# Nanobody variants against a bacterial toxin

Target, a bacterial toxin: MQKKCYFEFNQDKNIALLKEREISFEQVIALIEQDYVLNIQDHPNQGKYPNQKIYVVEIDGYCYLVSCVINEDKVFLKTIIPSRKATKEYIKAKGKKL

Starting nanobody, numbered sequentially along the chain: QVQLVESGGGLVQPGGSLRLSCAASGFRLSPITILLTGWFRQAPGQGLEAVAAIRRRTRITYYADSVKGRFTISRDNSKNTLYLQMNSLRAEDTAVYYCAASRNYRPLVSELYNYWGQGTLVTVSS

All structures and outcomes were computed rather than measured, with each change judged by how its predicted interface scored.

## Step 1: p.Ile32Val

Binder Ile32 in CDR1 was shortened by one carbon. The starting design, which served as the first template, had no reliable pose from which to read contacts. The variant scored below it and was dropped. Its placement was also uncertain, leaving the result unexplained.

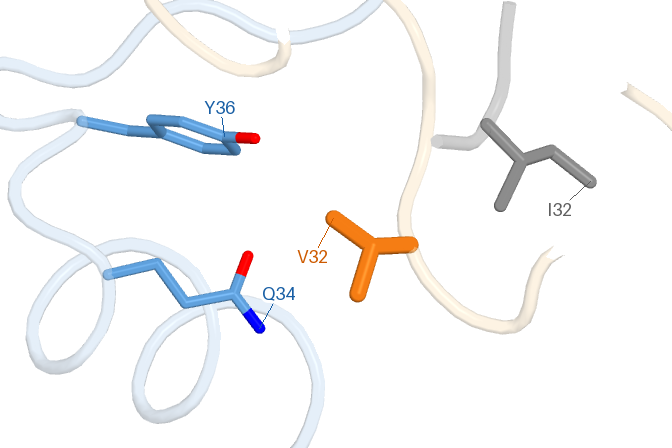
The p.Ile32Val site near target Gln34 and Tyr36, with the old binder overlaid on the new pose (old side chain gray, new orange, target residues blue). Throughout, dashed lines are the polar contacts of just the one model drawn; some don't hold up in repeat predictions, and the text doesn't count them.

## Step 2: p.Arg103Glu + p.Asn104Tyr

In CDR3, still without assignable contacts, a positive charge was reversed and a small amide became an aromatic ring. The pair was inferior by the score and was not kept. No dependable pose emerged, and the two effects could not be separated.

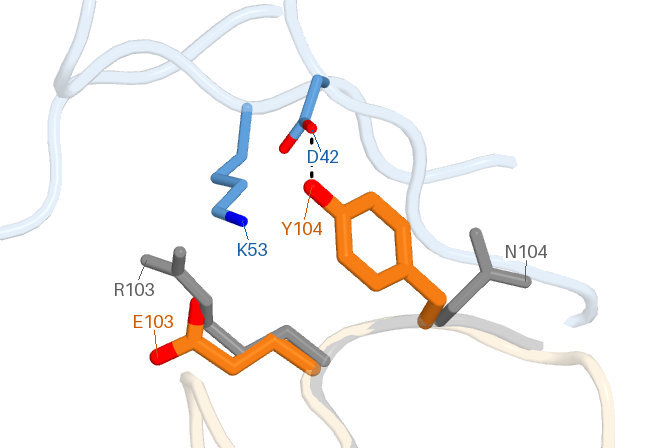
Changes p.Arg103Glu + p.Asn104Tyr near target Asp42 and Lys53, with the old binder overlaid on the new pose.

## Step 3: p.Ile34Phe + p.Arg57Tyr + p.Leu112Met

Aromatic rings entered CDR1 and CDR2, and methionine entered CDR3, all at positions with no known partners. This variant scored below the template, which stayed in place. Its docking was too uncertain to suggest a cause.

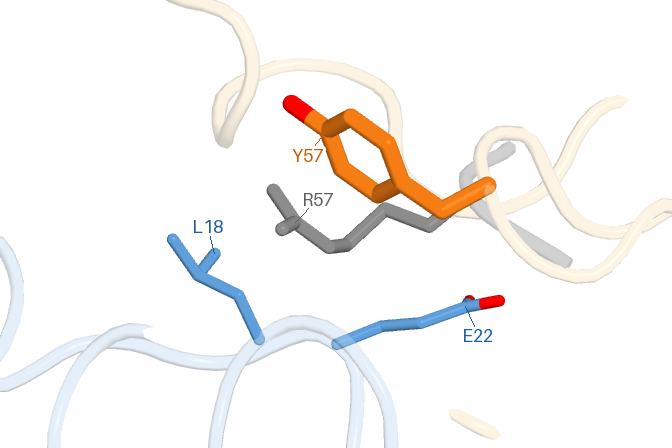
The p.Arg57Tyr site near target Leu18 and Glu22, with the old binder overlaid on the new pose.

## Step 4: p.Ser30Asp + p.Arg55Lys

CDR1 gained an acid, and CDR2 exchanged one basic residue for another. Neither old residue had assignable contacts. The pair scored above the template and replaced it.

A credible pose now appeared, in which binder Lys55 lay against target Asp35 and hydrogen-bonded to its backbone. Binder Asp30 had no consistent partner. Lysine's compact ammonium group may have fitted beside this acidic loop residue better than a broad guanidinium, although neither change was tested alone.

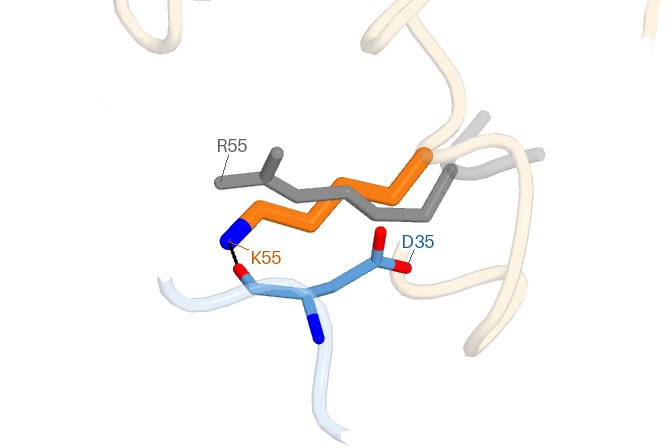
The p.Arg55Lys site with target Asp35.

## Step 5: p.Arg106Tyr

Arg106 in CDR3 had rested against target Lys96, despite their like charges, and hydrogen-bonded to the backbone of target Lys97. With tyrosine there, the design scored far below the template and was discarded. The pose became unreliable. A long, flexible side chain probably followed the target's C-terminal tail more easily than a rigid ring.

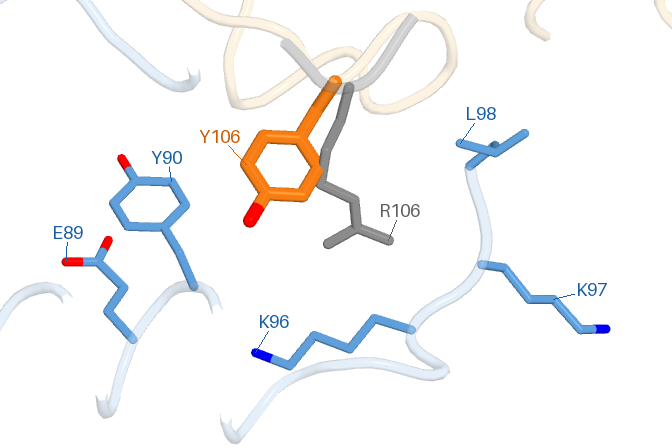
The p.Arg106Tyr variant overlaid on the earlier pose, near target Tyr90, Lys96, Lys97 and Leu98.

## Step 6: p.Pro107Leu

Leucine replaced Pro107, a CDR3 residue that had leaned on target Leu98. By the score the result was far inferior, so proline stayed. The variant could not be placed with confidence. Since leucine is also nonpolar, the loss suggested a need for proline's compact shape or its restraint on the backbone.

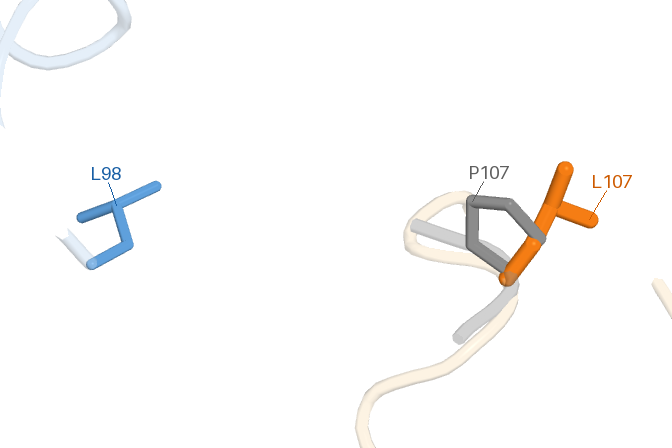
The p.Pro107Leu site with target Leu98.

## Step 7: p.Val109Ile

Val109, another CDR3 contact with target Leu98, was lengthened by one carbon. The variant scored about level with the template and was not adopted. Ile109 had no persistent partner, while binder Arg28 no longer sat near the like charge of target Lys3. Lost packing and relieved repulsion may have offset each other.

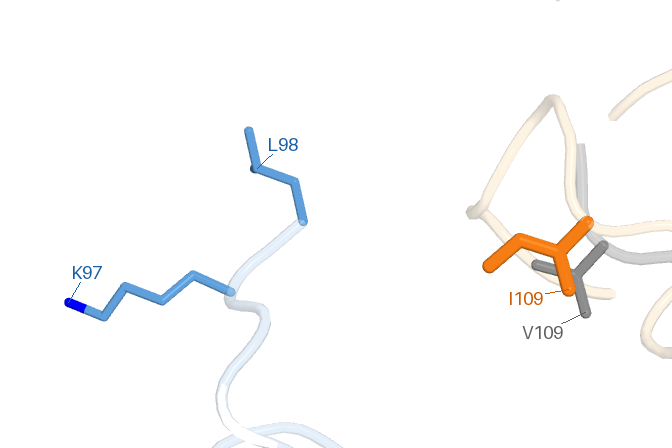
The p.Val109Ile site with target Lys97 and Leu98.

## Step 8: p.Arg56Ser

Arg56 in CDR2, which had only grazed target Asp35, was cut back to serine. This proved superior by the score and became the template. Ser56 grazed the same residue, and binder Arg106 lost its hydrogen bond to target Lys97. These contacts did not explain the gain, though thinning the crowded positive charge in CDR2 may have helped.

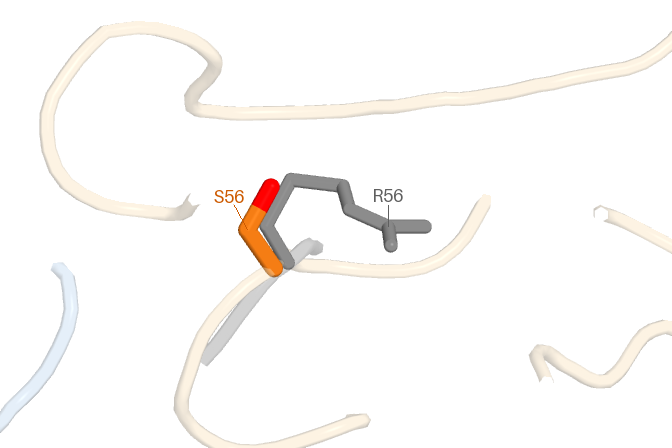
The p.Arg56Ser site, with no target residue close enough to draw.

## Step 9: p.Tyr105Phe

This change removed the hydroxyl from Tyr105 in CDR3, which had touched target Leu38 and Tyr90 and shared a main-chain hydrogen bond with Leu38. The variant scored below the template and was set aside.

Phe105 kept both interactions with Leu38 but lost Tyr90, and binder Thr58 parted from target Gln34. The hydroxyl probably supplied the reach or ring orientation needed to meet Tyr90.

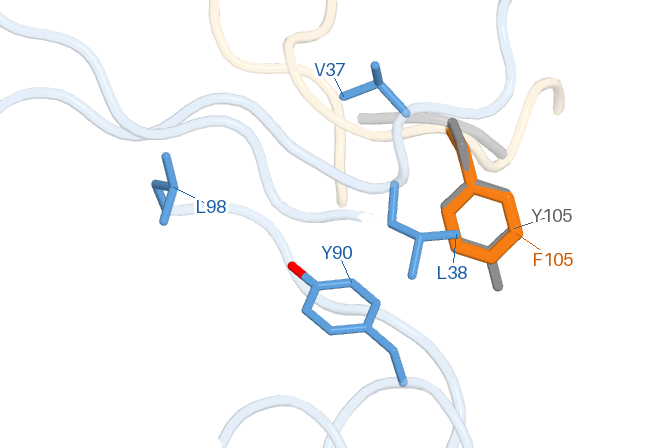
The p.Tyr105Phe site with target Val37, Leu38, Tyr90 and Leu98.

## Step 10: p.Arg59Gly

Arg59 in CDR2 had brushed target Gln2. Removing its side chain left the score essentially unchanged, and the template was retained. Gly59 made no lasting contact, and binder Thr58 again lost target Gln34. The arginine appeared to contribute little.

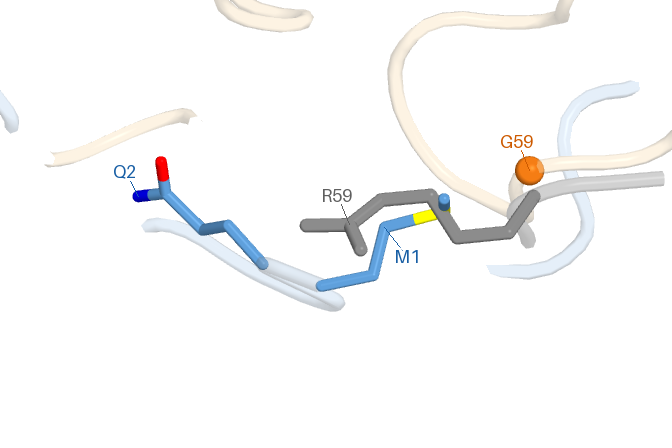
The p.Arg59Gly site with target Met1 and Gln2.

## Step 11: p.Thr33Met + p.Thr58Leu + p.Tyr105Trp

One residue in each CDR was enlarged. Binder Thr33 had skimmed target Ile40 and Lys53, while Tyr105 had bridged target Leu38 and Tyr90. Binder Thr58 had sat against target Gln34 and Asp35, hydrogen-bonding to Asp35 through both backbone and side chain. The combination was inferior by the score and was rejected.

Met33 pressed against Lys53, and Trp105 kept the tyrosine's contacts while adding target Leu98, but Leu58 had no regular partner. Losing threonine's hydrogen bonds plausibly outweighed the extra packing, though the three effects were not separated.

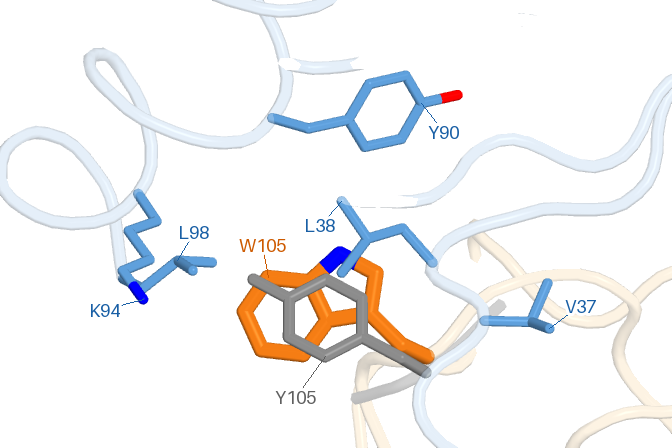
The p.Tyr105Trp site with target Leu38, Tyr90 and Leu98.

## Step 12: p.Lys55Tyr + p.Arg57His

Two basic CDR2 residues became rings. Lys55 had hydrogen-bonded to the backbone of target Asp35. Arg57 had lain along target Ile32 and Glu33, bonding to the backbone of the former. The pair scored far below the template and was dropped, with no trustworthy pose remaining. Reduced positive charge beside an acidic stretch was a likely cause, but either change could have been responsible.

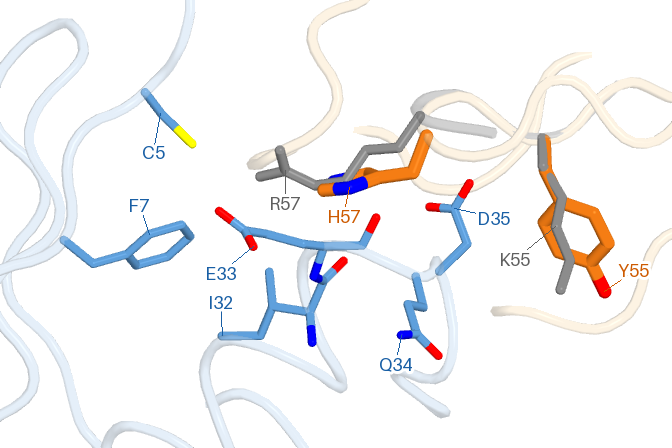
The p.Lys55Tyr + p.Arg57His variant overlaid on the earlier pose, near target Ile32, Glu33, Gln34 and Asp35.

## Step 13: p.Lys55Ala + p.Arg59Asn

In CDR2, alanine replaced the lysine bonded to target Asp35, and asparagine replaced the arginine lightly touching target Gln2. Far inferior by the score, the variant was discarded. Its placement was uncertain. Because position 59 had tolerated glycine, loss of Lys55 was the likelier cause, although asparagine was never tested alone.

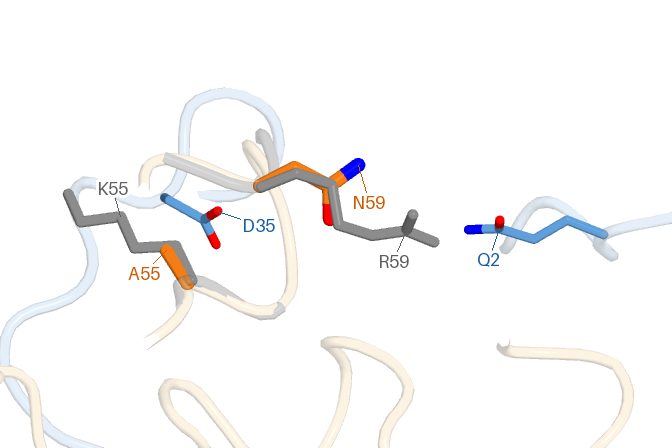
The p.Lys55Ala + p.Arg59Asn variant overlaid on the earlier pose, near target Gln2 and Asp35.

## Step 14: p.Ile32Leu + p.Leu35Val + p.Lys55Glu

Two nonpolar CDR1 residues were reshaped, and the charge of binder Lys55 was reversed beside target Asp35. Binder Ile32 had nestled among target Cys5, Ile70, Asp73 and Val75, its backbone bonded to target Tyr55. Binder Leu35 had covered target Val37, Asn39 and Ile40.

The design scored far below the template and was not kept. It had no dependable pose. Repulsion between Glu55 and target Asp35 would fit the other losses involving Lys55, but poorer CDR1 packing could also have contributed.

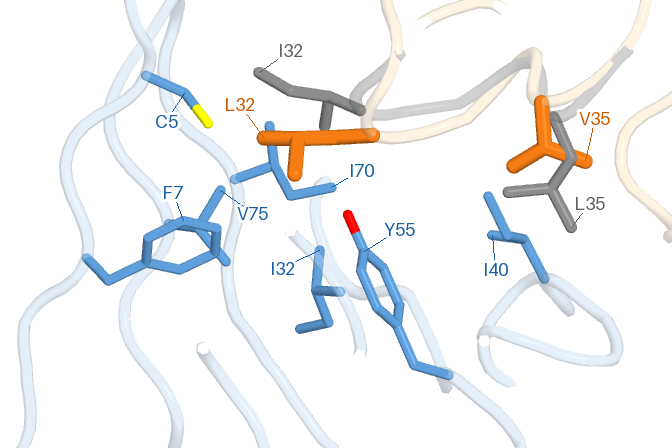
Changes p.Ile32Leu + p.Leu35Val overlaid on the earlier pose, near target Cys5, Ile40, Tyr55, Ile70 and Val75.

## Step 15: p.Tyr105Arg

Arginine replaced the CDR3 ring that had rested on target Leu38 and Tyr90. The score fell far below the template's, so tyrosine remained. New contacts could not be read reliably. Given the milder loss with phenylalanine, this largely nonpolar patch seemed to prefer an aromatic ring to a flexible, charged chain.

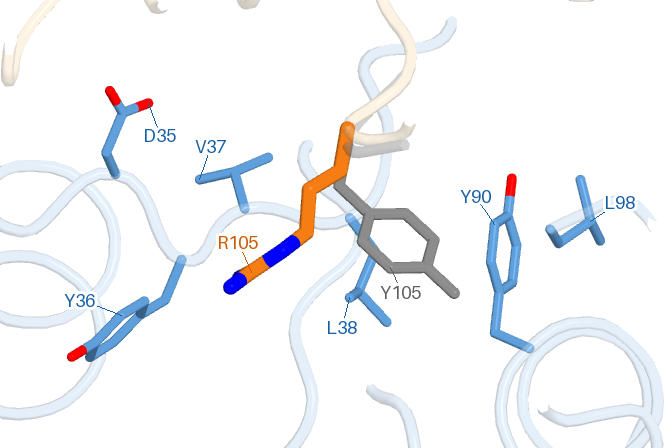
The p.Tyr105Arg site with target Val37, Leu38, Tyr90 and Leu98.

## Step 16: p.Pro31Ser

Pro31 in CDR1, which had no regular target partner, became serine. The variant scored above the template and was carried forward.

Ser31 also lacked a partner, but other contacts shifted. Binder Ile32 traded target Val75 for target Ile32, and binder Pro107 regained target Leu98. Binder Leu35 lost target Asn39, and binder Arg57 lost its hydrogen bond to target Ile32. This mixed pattern gave no clear explanation, though a freer backbone may have let CDR1 settle more comfortably.

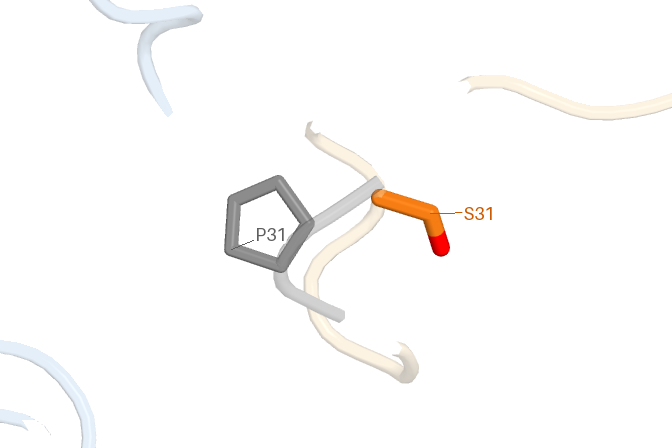
The p.Pro31Ser site, with no target residue close enough to draw.

## Step 17: p.Arg106Tyr

This CDR3 change recurred on the current template, where Arg106 still lay against target Lys96 but lacked the hydrogen bond to Lys97. It was again far inferior by the score and was rejected. The pose again became uncertain, suggesting that arginine's shape or flexibility mattered beyond that hydrogen bond.

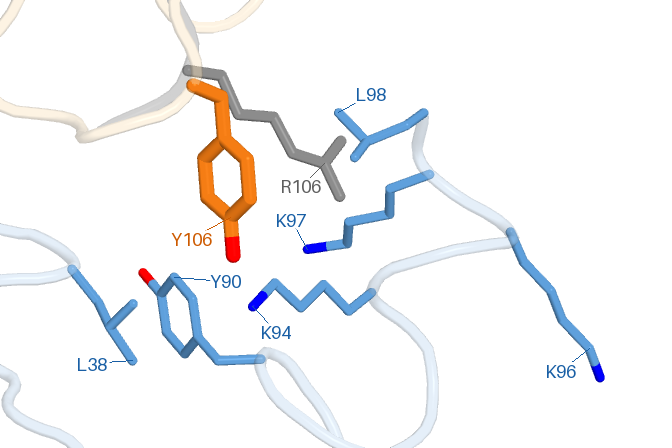
The p.Arg106Tyr site with target Tyr90, Lys96, Lys97 and Leu98.

## Step 18: p.Asp30Tyr + p.Thr33Leu + p.Arg59Gly

In CDR1, Asp30 had by now come to rest on target Lys3, and Thr33 on target Lys53. Arg59 in CDR2 had only glancing contact with target Met1 and Asp35. Changing all three gave a design superior by the score, which became the template.

Tyr30 spanned target Gln2 and Lys3, Leu33 reached target Ile70 as well as Lys53, and Gly59 just brushed Asp35. Binder Leu35 recovered target Asn39, and binder Arg57 formed a salt bridge with target Glu33. Since p.Arg59Gly alone had been neutral on an earlier template, broader CDR1 packing was the likely benefit, though neither CDR1 change could be credited individually.

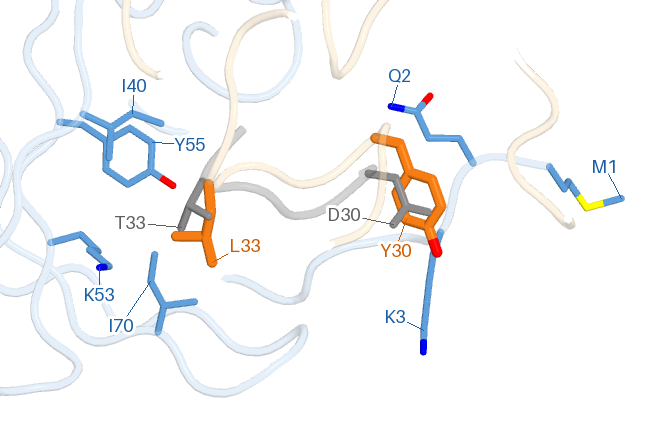
Changes p.Asp30Tyr + p.Thr33Leu with target Gln2, Lys3, Lys53 and Ile70.

## Step 19: p.Asn104Thr

Threonine replaced Asn104 in CDR3, which had made only faint contact with target Leu38, Asn39 and Tyr90. The variant scored far below the template and was dropped.

Thr104 still skimmed Leu38 and Asn39 but not Tyr90, and binder Arg57 gained a hydrogen bond to the backbone of target Lys3. These small shifts did not account for so large a loss. Possibly the branched threonine disfavored the backbone shape needed by its neighbors.

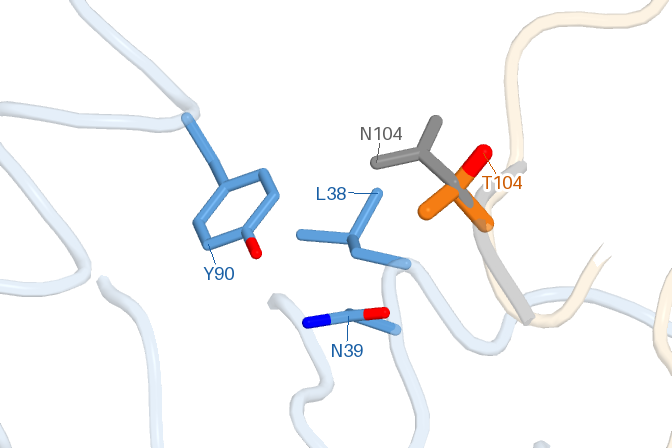
The p.Asn104Thr site with target Leu38, Asn39 and Tyr90.

## The resulting design

The best design came from step 18 and carried p.Ser30Tyr + p.Pro31Ser + p.Thr33Leu + p.Arg55Lys + p.Arg56Ser + p.Arg59Gly. It scored far above the start, and its interface was predicted with confidence.

Final sequence: QVQLVESGGGLVQPGGSLRLSCAASGFRLYSILILLTGWFRQAPGQGLEAVAAIKSRTGITYYADSVKGRFTISRDNSKNTLYLQMNSLRAEDTAVYYCAASRNYRPLVSELYNYWGQGTLVTVSS

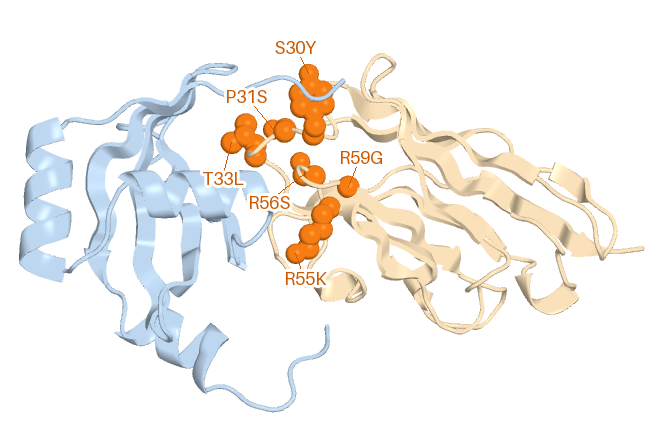
The whole final complex, with the target pale blue, the binder pale orange and side chains differing from the start as orange spheres.

## What the predictions favored

In CDR1, the predictions favored nonpolar and aromatic packing. Binder Ile32 met target Cys5 and Ile32, Leu33 met target Lys53 and Ile70, Leu35 met target Val37, Asn39 and Ile40, and Tyr30 covered target Gln2 and Lys3.

In CDR2, they favored well-placed positive charges and hydrogen bond donors facing the target's acidic Glu33 to Asp35 stretch, supplied by Lys55, Arg57 and Thr58. Small residues sufficed at the peripheral positions 56 and 59.

In CDR3, Arg103 and Tyr105 paired backbone to backbone with target Ile40 and Leu38. Their side chains added a salt bridge to target Asp42 and packing against target Tyr90, respectively. Binder Arg106 and Pro107 lay along the target's tail from Lys96 to Leu98.

The predictions argued against tyrosine at binder position 106, leucine at 107, threonine at 104, and arginine or, less severely, phenylalanine at 105. Every combination that removed Lys55 or Thr58 also scored below its template, so the modelled interface favored keeping both against target Asp35.